# Shaping a minibinder against a Bacteroidota beta-lactamase

The starting design is an 84-residue minibinder that rests its strands, first helix and C-terminal tail against a beta-lactamase from Bacteroidota.

Target: MKKINLFFVFFIVFCFYSKAQTADDSLLNFIATHKSNSSIYLLQNDTLVAHLNENKMMPLASTVKIFVAIEFAKQVAKQIISEADMVALTDLEKYYLPNTDGNAHPNWITYEKKLGHLINDSVQLLDVARGMIMFSSNANTEFLMEVLGIDNIKNNIALLGIKNHTAIFPLVASLFMYQNPKNKNEDKVLKGINRLSDEQYCRFIYDMHKALTFDTLLKSKFRPQDLSMKMQKMWSDKLPSSTTKEYVRICTILNNRAFFDEDTYAVLSSVLETLTENPANKKWLKHAGTKGGSTAWVLTKALYATTQQGNKIEIAYFFNNLTLQQNNMLQGWMNSFEIALLSDNNFRKKVALQVN

Starting design: EAMLFTFSYNSFGDDDDGDDDLFSDKVHIEAKNLKEAFRKFEEFYNSVKDQLPPRAQRVQEKMLKLLKEGKKTPNFSWFYIYVI

Backbone model:
């Protein structure tokens, strides 16, 4: 019998390992090979399964809208506002900047029209909140921040025991700080912005938000072409920020249903848990809620679920400083990754082995 | 002088794709103009297609076909900035 040499054995193992990588494995491999850009925190049945950079402050993008949903549900449960209050689409339009949101707001309007929810160009306030979460409408978010009160929204950070979170502010209004219509020296403009204190930064944004509410001329002067990639990068880096550990704490509060009263959780479910309104998802999920966020450089997700078998899962995973190619690839893999996390014990073990 | 092009797809109301759950896909390309953005998007897709789920493959091929024809639809368009 001829001796098998080391190269032949290595080549055989290499051939078996060369089959195509699935989308869930691809995203996991990205985290494992790009740890400086990535953060993940994963609980299963109150047990820590996986963690990486879980205390690193990272921009949230639209994932911060979970706090707006919490305040909305609290005020509805206290009967301060009503889910059935009618909102004119023209009142939402005050906060809509065309060509900035990937058609999120128009797509939401089309969705509400097809469901028969528009009455005299108005929708229910509940539908506005659902559009903020389902479609990530920034116009709906800005409107709700005005209705709910930004200070009331911010107070939930401390109420939930969240210690590592920057200020929550209106996202649409913040874009006006970064416009450069007169083509001034960008480095000088950005240096000036970077010298602002957190209080000064938020005050400018809040003033712009109020101006959008009352001054339609301000909105008409916004041009996406006056917002260069360099300006957008700093805007993205200065978005409301937190950690995956903090957002898993929020997810645990939402999943356990023991912190707020029942009326508050009923509203939270109608806004955050639309995923389980689909019968196919309801077959295996008792409930699930999620919010994601993105910019050209950021991808974030916070997700909680309880399976019909009672398996409890909370996860947050964030990316920053992505190239456009990396962002594009990750977006294509996220859904498969999340399904595997919720449904496959062996995949959760693989995640723990590669990121811990 | 390069600009951000965001090519965006949303499945809601797309009868050609059947009654799948809501699906969206976005591809960000930095380019000087739309012609260059199309070329770069095509290069990106060809470099990663074997790593995409089948639904994402079909959607990106549809986006590229429509973009080659210069067509926008209720389900497919492109924007010069993407902020969410």
């Amino acid at each position: 019998m001829k001796k098998i040499n080391l190269f032949f054995v290595f080549f055989i193992v290499f051939c078996f390992y060369s089959k195509a990588q699935t989308a869930d494995d691809s995203l996991l491999n990205f985290i494992a090979t790009h740890k400086s850009n990535s953060s993940i925190y994963l609980l299963q049945n109150d047990t820590l399964v996986a963690h990486l950079n879980e205390n690193k402050m990272m921009p949230l993008a639209s994932t911060v809208k979970i706090f707006v949903a919490i305040e909305f549900a609290k005020q509805v449960a206290k009967q301060i506002i009503s889910e059935a209050d009618m909102v004119a689409l023209t009142d939402l339009e005050k906060y809509y900047l065309p060509n900035t949101d990937g058609n999120a707001h128009p797509n939401w309007i089309t969705y509400e029209k097809k469901l028969g929810h528009l009455i005299n160009d108005s929708v229910q306030l509940l539908d506005v909140a659902r559009g903020m979460i389902m479609f990530s409408s920034n116009a709906n978010t800005e409107f709700l921040m005005e209705v709910l009160g930004i200070d009331n929204i911010k107070n939930n950070i401390a109420l939930l025991g969240i210690k590592n979170h920057t200020a929550i502010f209106p996202l649409v209004a913040s874009l006006f700080m970064y416009q450069n219509p007169k083509n001034k020296n960008e480095d000088k403009v950005l240096k000036g912005i970077n010298r602002l204190s957190d209080e000064q930064y938020c005050r400018f944004i809040y003033d712009m938000h109020k101006a959008l509410t009352f001054d339609t001329l301000l909105k008409s002067k916004f041009r996406p072409q006056d917002l260069s990639m360099k300006m957008q990068k700093m805007w993205s880096d200065k978005l409301p920020s937190s950690t995956t550990k903090e957002y898993v704490r929020i997810c645990t509060i939402l999943n356990n249903r023991a912190f707020f009263d029942e009326d508050t959780y009923a509203v939270l479910s109608s806004v955050l848990e639309t995923l389980t309104e689909n019968p196919a998802n309801k077959k295996w999920l008792k409930h699930a809620g999620t919010k994601g966020g993105s910019t050209a450089w950021v991808l974030t997700k916070a997700l909680y679920a309880t399976t019909q078998q009672g398996n409890k899962i909370e996860i947050a995973y964030f990316f920053n400083n992505l190239t456009l190619q990396q962002n594009n690839m990750l977006q294509g893999w996220m859904n498969s990754f999340e399904i595997a996390l919720l449904s496959d014990n062996n995949f959760r073990k693989k995640v723990a082995l590669q990121v811990n | 002088e390069a600009m951000l092009f965001t090519f965006s797809y949303n499945s809601f109301g797309d009868d050609d794709d059947g009654d799948d759950d809501l699906f969206s896909d976005k591809v960000h390309i930095e380019a000087k103009n739309l012609k260059e953005a199309f070329r770069k998007f095509e290069e990106f897709y060809n470099s990663v297609k074997d790593q995409l789920p089948p639904r994402a493959q079909r959607v990106q091929e549809k986006m590229l076909k429509l973009l080659k024809e210069g067509k926008k639809t209720p389900n497919f368009s492109w924007f010069y900035i993407y902020v969410i």

All structures and binding outcomes here are computed, with no experiments behind them. The binder's first helix lies against target Met329 and Trp333, its Phe12 meets target Thr110, Tyr111 and Lys114, and its tail runs past target Thr100, Leu175 and Trp235.

## 1. Leu4Phe and Asp21Val

Binder Leu4, in the first strand, rests against target Met229 and Leu324, while loop residue Asp21 grazes target Asn278. What do Leu4Phe and Asp21Val do?

Prediction: Computed binding is essentially unchanged, so the start remains the working design. The ring additionally reaches target Ala296 and Trp297, but binder Val83 loses a backbone hydrogen bond to target Asn138, perhaps offsetting that gain.

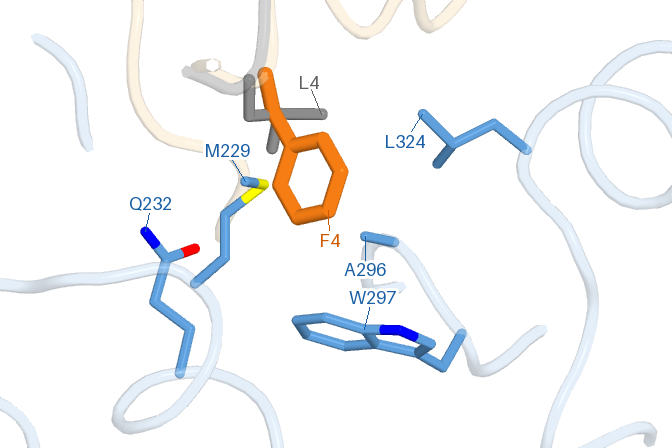
Leu4Phe beside target Met229, Trp297 and Leu324, with the old side chain gray, the new one orange and target residues blue. Each close-up shows one of several predicted models, with close polar atoms joined by dashes; some don't hold up in repeat predictions, and the text doesn't count them.

## 2. Ser8Glu and Phe79Tyr

The binder's first-strand Ser8 brushes target Gly102, and its third-strand Phe79 covers target Asn99, Gly102 and Asn103. How do Ser8Glu and Phe79Tyr fare?

Prediction: The pair is computed to be unfavorable and is dropped. The binder cannot be placed reliably, so contacts offer no explanation. A longer, charged side chain may fit poorly beside target Gly102.

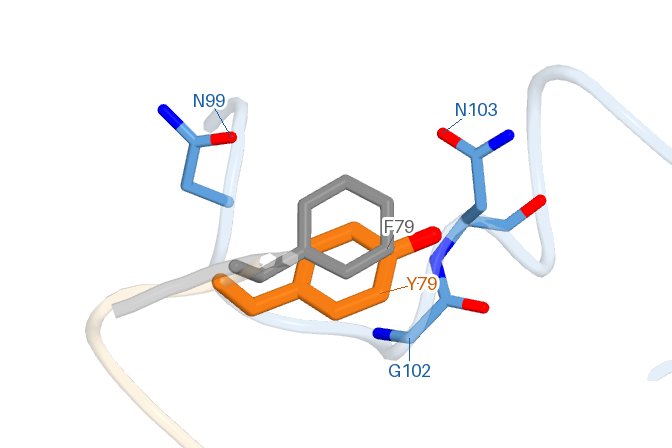
Phe79Tyr with target Asn99, Gly102 and Asn103.

## 3. Ser8Leu and Val83His

Binder Ser8 borders target Gly102. In the tail, Val83 touches target Thr100, Leu175 and Trp235, its backbone hydrogen-bonding to target Thr100 and Asn138. What follows from Ser8Leu and Val83His?

Prediction: This design is predicted to bind more weakly and is set aside. Again no dependable bound arrangement emerges. Both designs that enlarge Ser8 suffer, suggesting limited room there, though each carries another replacement.

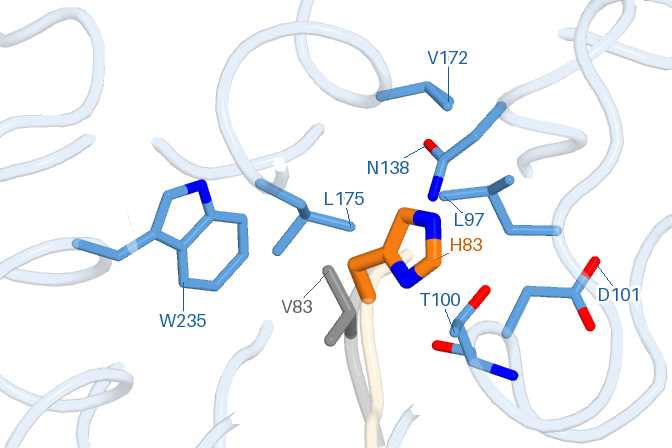
Val83His, overlaid on the earlier design's pose, near target Thr100, Leu175 and Trp235.

## 4. His28Phe and Tyr82Phe

Binder His28, in the second strand, contacts target Leu324, Asn327 and Asn328. The tail's Tyr82 leans on target Gly102 and hydrogen-bonds to target Ser294. What happens with His28Phe and Tyr82Phe?

Prediction: Computed binding goes up, and both replacements enter the working design. Phe28 adds contact with target Thr295. Phe82, lacking the hydroxyl, leaves target Ser294 and skims target Gln232 and Trp235, while binder Ile84 reaches target Ala61, Ser62 and Leu171. Better strand packing or a resettled tail could be responsible.

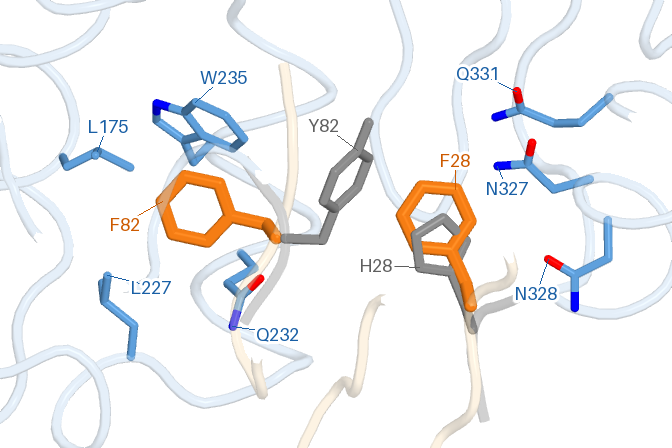
Tyr82Phe and His28Phe among target Gln232, Trp235, Asn327 and Asn328.

## 5. Ile81Gly

Ile81, in the binder's tail, now sits against target Pro224. What is the effect of Ile81Gly?

Prediction: This single replacement is predicted to strengthen binding greatly and is kept. Gly81 only grazes target Thr100 and Gln232, but binder Tyr80 gains target Gln225, and binder Phe79 trades target Asn103 for Thr100 and Asp101. Glycine's flexibility probably lets its neighbors settle better.

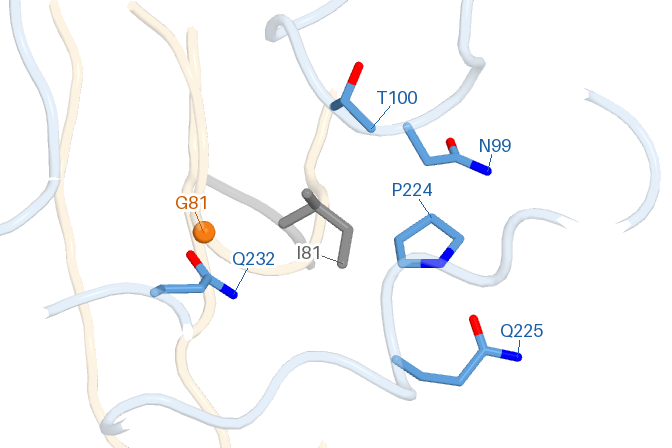
Ile81Gly near target Thr100, Pro224 and Gln232.

## 6. Val27Ser and Gln51Trp

The binder's second-strand Val27 touches target Asn328, and the backbone of its first-helix Gln51 hydrogen-bonds to target Trp333. How do Val27Ser and Gln51Trp compare?

Prediction: Computed binding goes down, and the working design stands. Trp51 keeps the backbone bond and reaches target Gln21, but Ser27 scarcely meets target Asn328, and binder Ile84 leaves target Ala61 and Ser62. The lost packing may outweigh the additions.

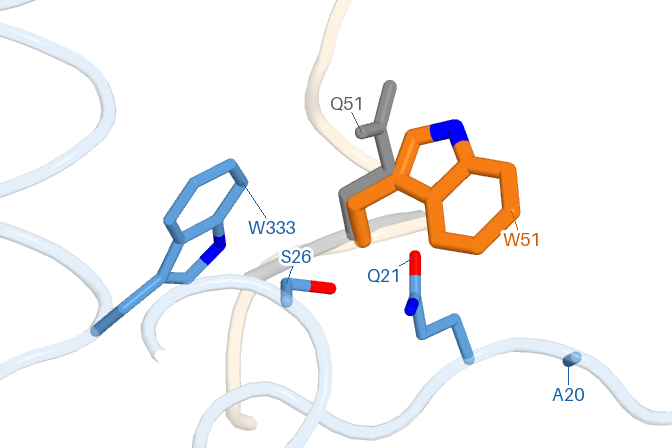
Gln51Trp with target Gln21 and Trp333.

## 7. Asn10Thr and Ala56Val

Binder Asn10, in the first strand, lightly contacts target Asn107 and Phe135, as second-helix Ala56 does target Gly332. What comes of Asn10Thr and Ala56Val?

Prediction: The design is predicted to bind more tightly, and both are carried forward. Thr10 hydrogen-bonds to target Asn107, Val56 presses on target Gly332, and binder Phe12 settles against target Asn107, Thr110 and Lys114. Threonine suits strands and valine can fill space beside glycine, so either may contribute.

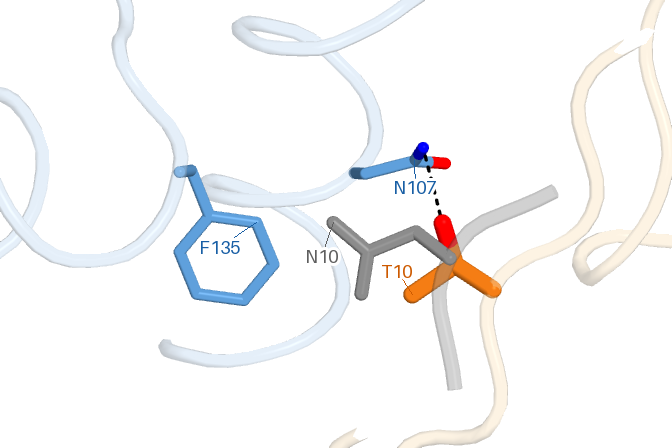
Asn10Thr beside target Asn107 and Phe135.

## 8. Lys26Thr and Glu30Phe

On the binder's second strand, Lys26 meets target Gly102 and Glu30 meets target Met229. What do Lys26Thr and Glu30Phe bring?

Prediction: They are predicted to weaken binding and are not kept. Thr26 only brushes target Asn328 and Gln331, while Phe30 finds no partner beyond target Met229. Losing lysine's reach is one plausible cost.

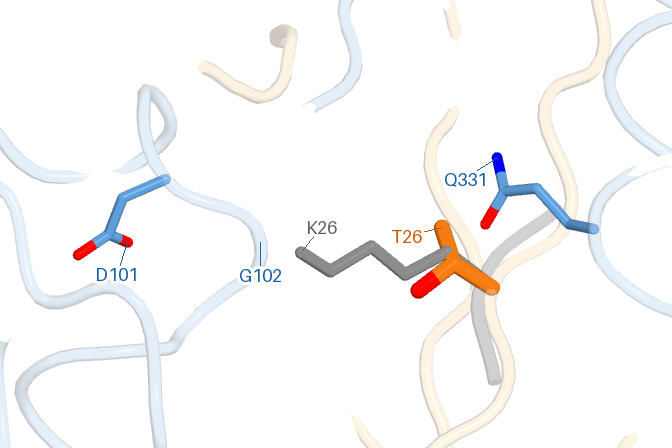
Lys26Thr with target Asp101, Gly102 and Gln331.

## 9. Ala2Thr

Ala2, in the binder's N-terminal loop, makes glancing contact with target Met229. How does Ala2Thr fare?

Prediction: Computed binding stays about level, and alanine is retained. Threonine makes no lasting target contact, suggesting a peripheral position.

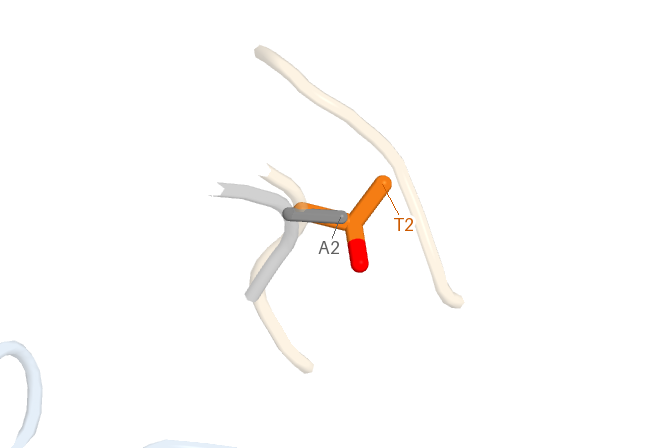
Ala2Thr, with no target residue close enough to draw.

## 10. Thr6Val and Phe79Gly

The binder's first-strand Thr6 skims target Gly102, while its third-strand Phe79 lies against target Asn99 and Gly102. What results from Thr6Val and Phe79Gly?

Prediction: The pair is computed to be favorable and joins the working design. Val6 still skims target Gly102, and Gly79 just reaches target Asn99. Elsewhere, binder Asp14 and Asp16 engage target Lys114, the latter through a salt bridge, and binder Lys26 hydrogen-bonds to target Gln331. Removing the ring may let the binder reseat, although valine's preference for strands could also help.

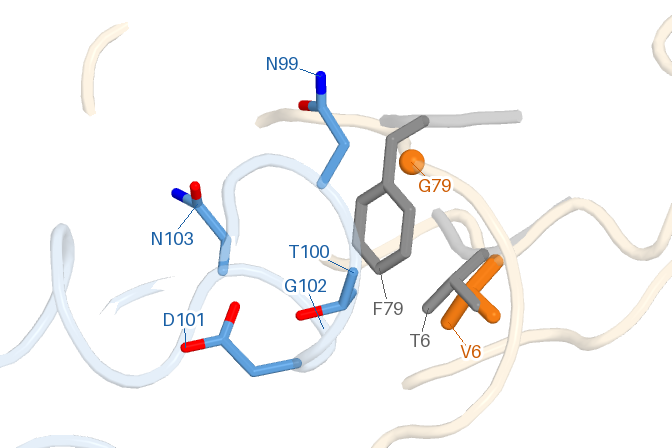
Phe79Gly and Thr6Val along target Asn99 through Asn103.

## 11. Arg55Trp and Phe82Arg

Binder Arg55, in the second helix, grazes target Phe7. The tail's Phe82 now nestles among target Thr100, Leu175, Pro224, Leu227, Gln232 and Trp235. What happens with Arg55Trp and Phe82Arg?

Prediction: This design is predicted to bind more weakly and is left behind. Trp55 brushes target Asn335. Arg82 hydrogen-bonds to target Gln232 and nearby backbone but loses target Leu175 and Trp235. Those bonds probably fail to repay placing a charge in a largely hydrophobic pocket, though the replacement is not tested alone.

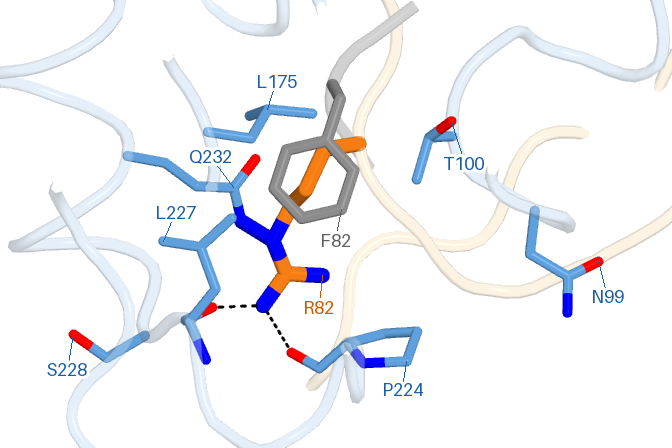
Phe82Arg among target Leu175, Pro224, Leu227 and Gln232.

## 12. Leu22Ser and Val83His

The binder's second-strand Leu22 lightly meets target Phe7, Met134 and Phe135. Its tail Val83 rests on target Asp101, with backbone bonds to target Thr100 and Asn138. How do Leu22Ser and Val83His perform?

Prediction: Computed binding falls, so neither is adopted. The binder shifts, bringing Ser22 near target Leu275 and Asn278. His83 exchanges valine's bonds for one to the backbone of target Asp101, and binder Ser8 and Thr10 lose their hydrogen bonds. Histidine may be too bulky here, consistent with design 3, but neither design isolates it.

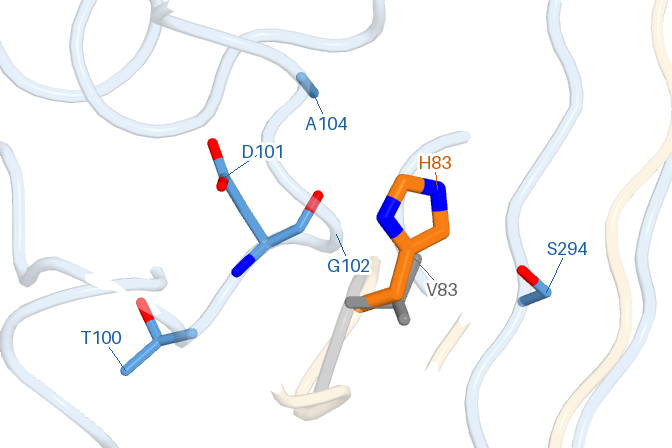
Val83His near target Thr100, Asp101 and Gly102.

## 13. Asp14Asn and Leu52Gly

In the binder's loops, Asp14 forms a salt bridge with target Lys114, and Leu52 leans on target Met329. What do Asp14Asn and Leu52Gly do?

Prediction: The combination is computed to be unfavorable and is discarded. Neither new residue holds a target contact, and binder Asp16 also loses its salt bridge. The missing charge, the missing hydrophobic side chain or both are likely responsible.

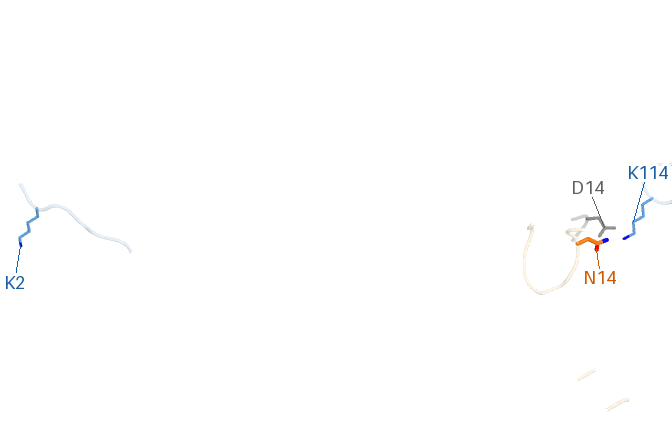
Asp14Asn with target Lys2 and Lys114.

## 14. Gln51Val

Binder Gln51, in the first helix, touches target Met329 and hydrogen-bonds through its backbone to target Trp333. What follows from Gln51Val?

Prediction: Computed binding hardly moves, and glutamine stays. Valine rests against target Trp333 instead of Met329 and preserves the backbone bond, apparently an even exchange.

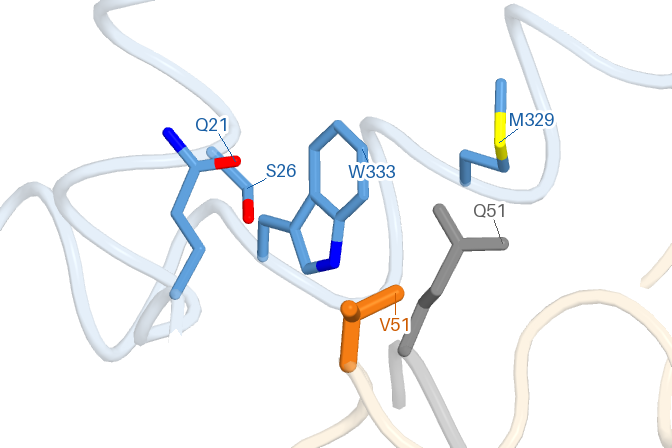
Gln51Val beside target Met329 and Trp333.

## What does this target want from a binder?

The best design is design 10, predicted to bind far more tightly than the start, with a confidently modelled interface. It carries Thr6Val, Asn10Thr, His28Phe, Ala56Val, Phe79Gly, Ile81Gly and Tyr82Phe.

Final design: EAMLFVFSYTSFGDDDDGDDDLFSDKVFIEAKNLKEAFRKFEEFYNSVKDQLPPRVQRVQEKMLKLLKEGKKTPNFSWGYGFVI

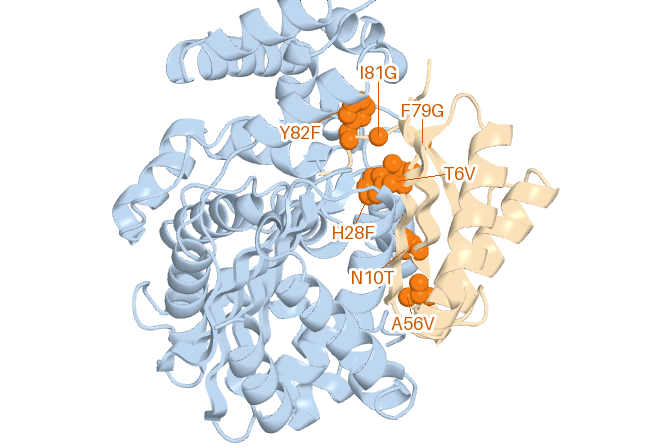
The final complex, with the target pale blue, the binder pale orange and side chains that differ from the start as orange spheres.

The predictions favor a flexible lead into a hydrophobic binder tail. Gly81 has the clearest individual support. Beyond it, Phe82 fills the pocket around target Leu175 and Trp235, Val83 pairs its backbone with target Thr100, and Ile84 lodges against target Ser62, Leu171 and Leu239.

Elsewhere they favor nonpolar binder side chains: Phe28 against target Thr295, Phe44, Val48 and Leu52 around target Met329, Val56 on target Gly332, and Phe12 beside target Tyr111. Polar contacts complete the interface, with small Ser8 and Thr10 bonding to target Gly102 and Asn107, long Lys26 reaching target Gln331, and acidic Asp14 and Asp16 pairing with target Lys114.

Judging from paired replacements, the predictions argue against larger residues at binder positions 8 and 83, charge at 82, shorter side chains at 26, 27 and 52, and neutralizing Asp14.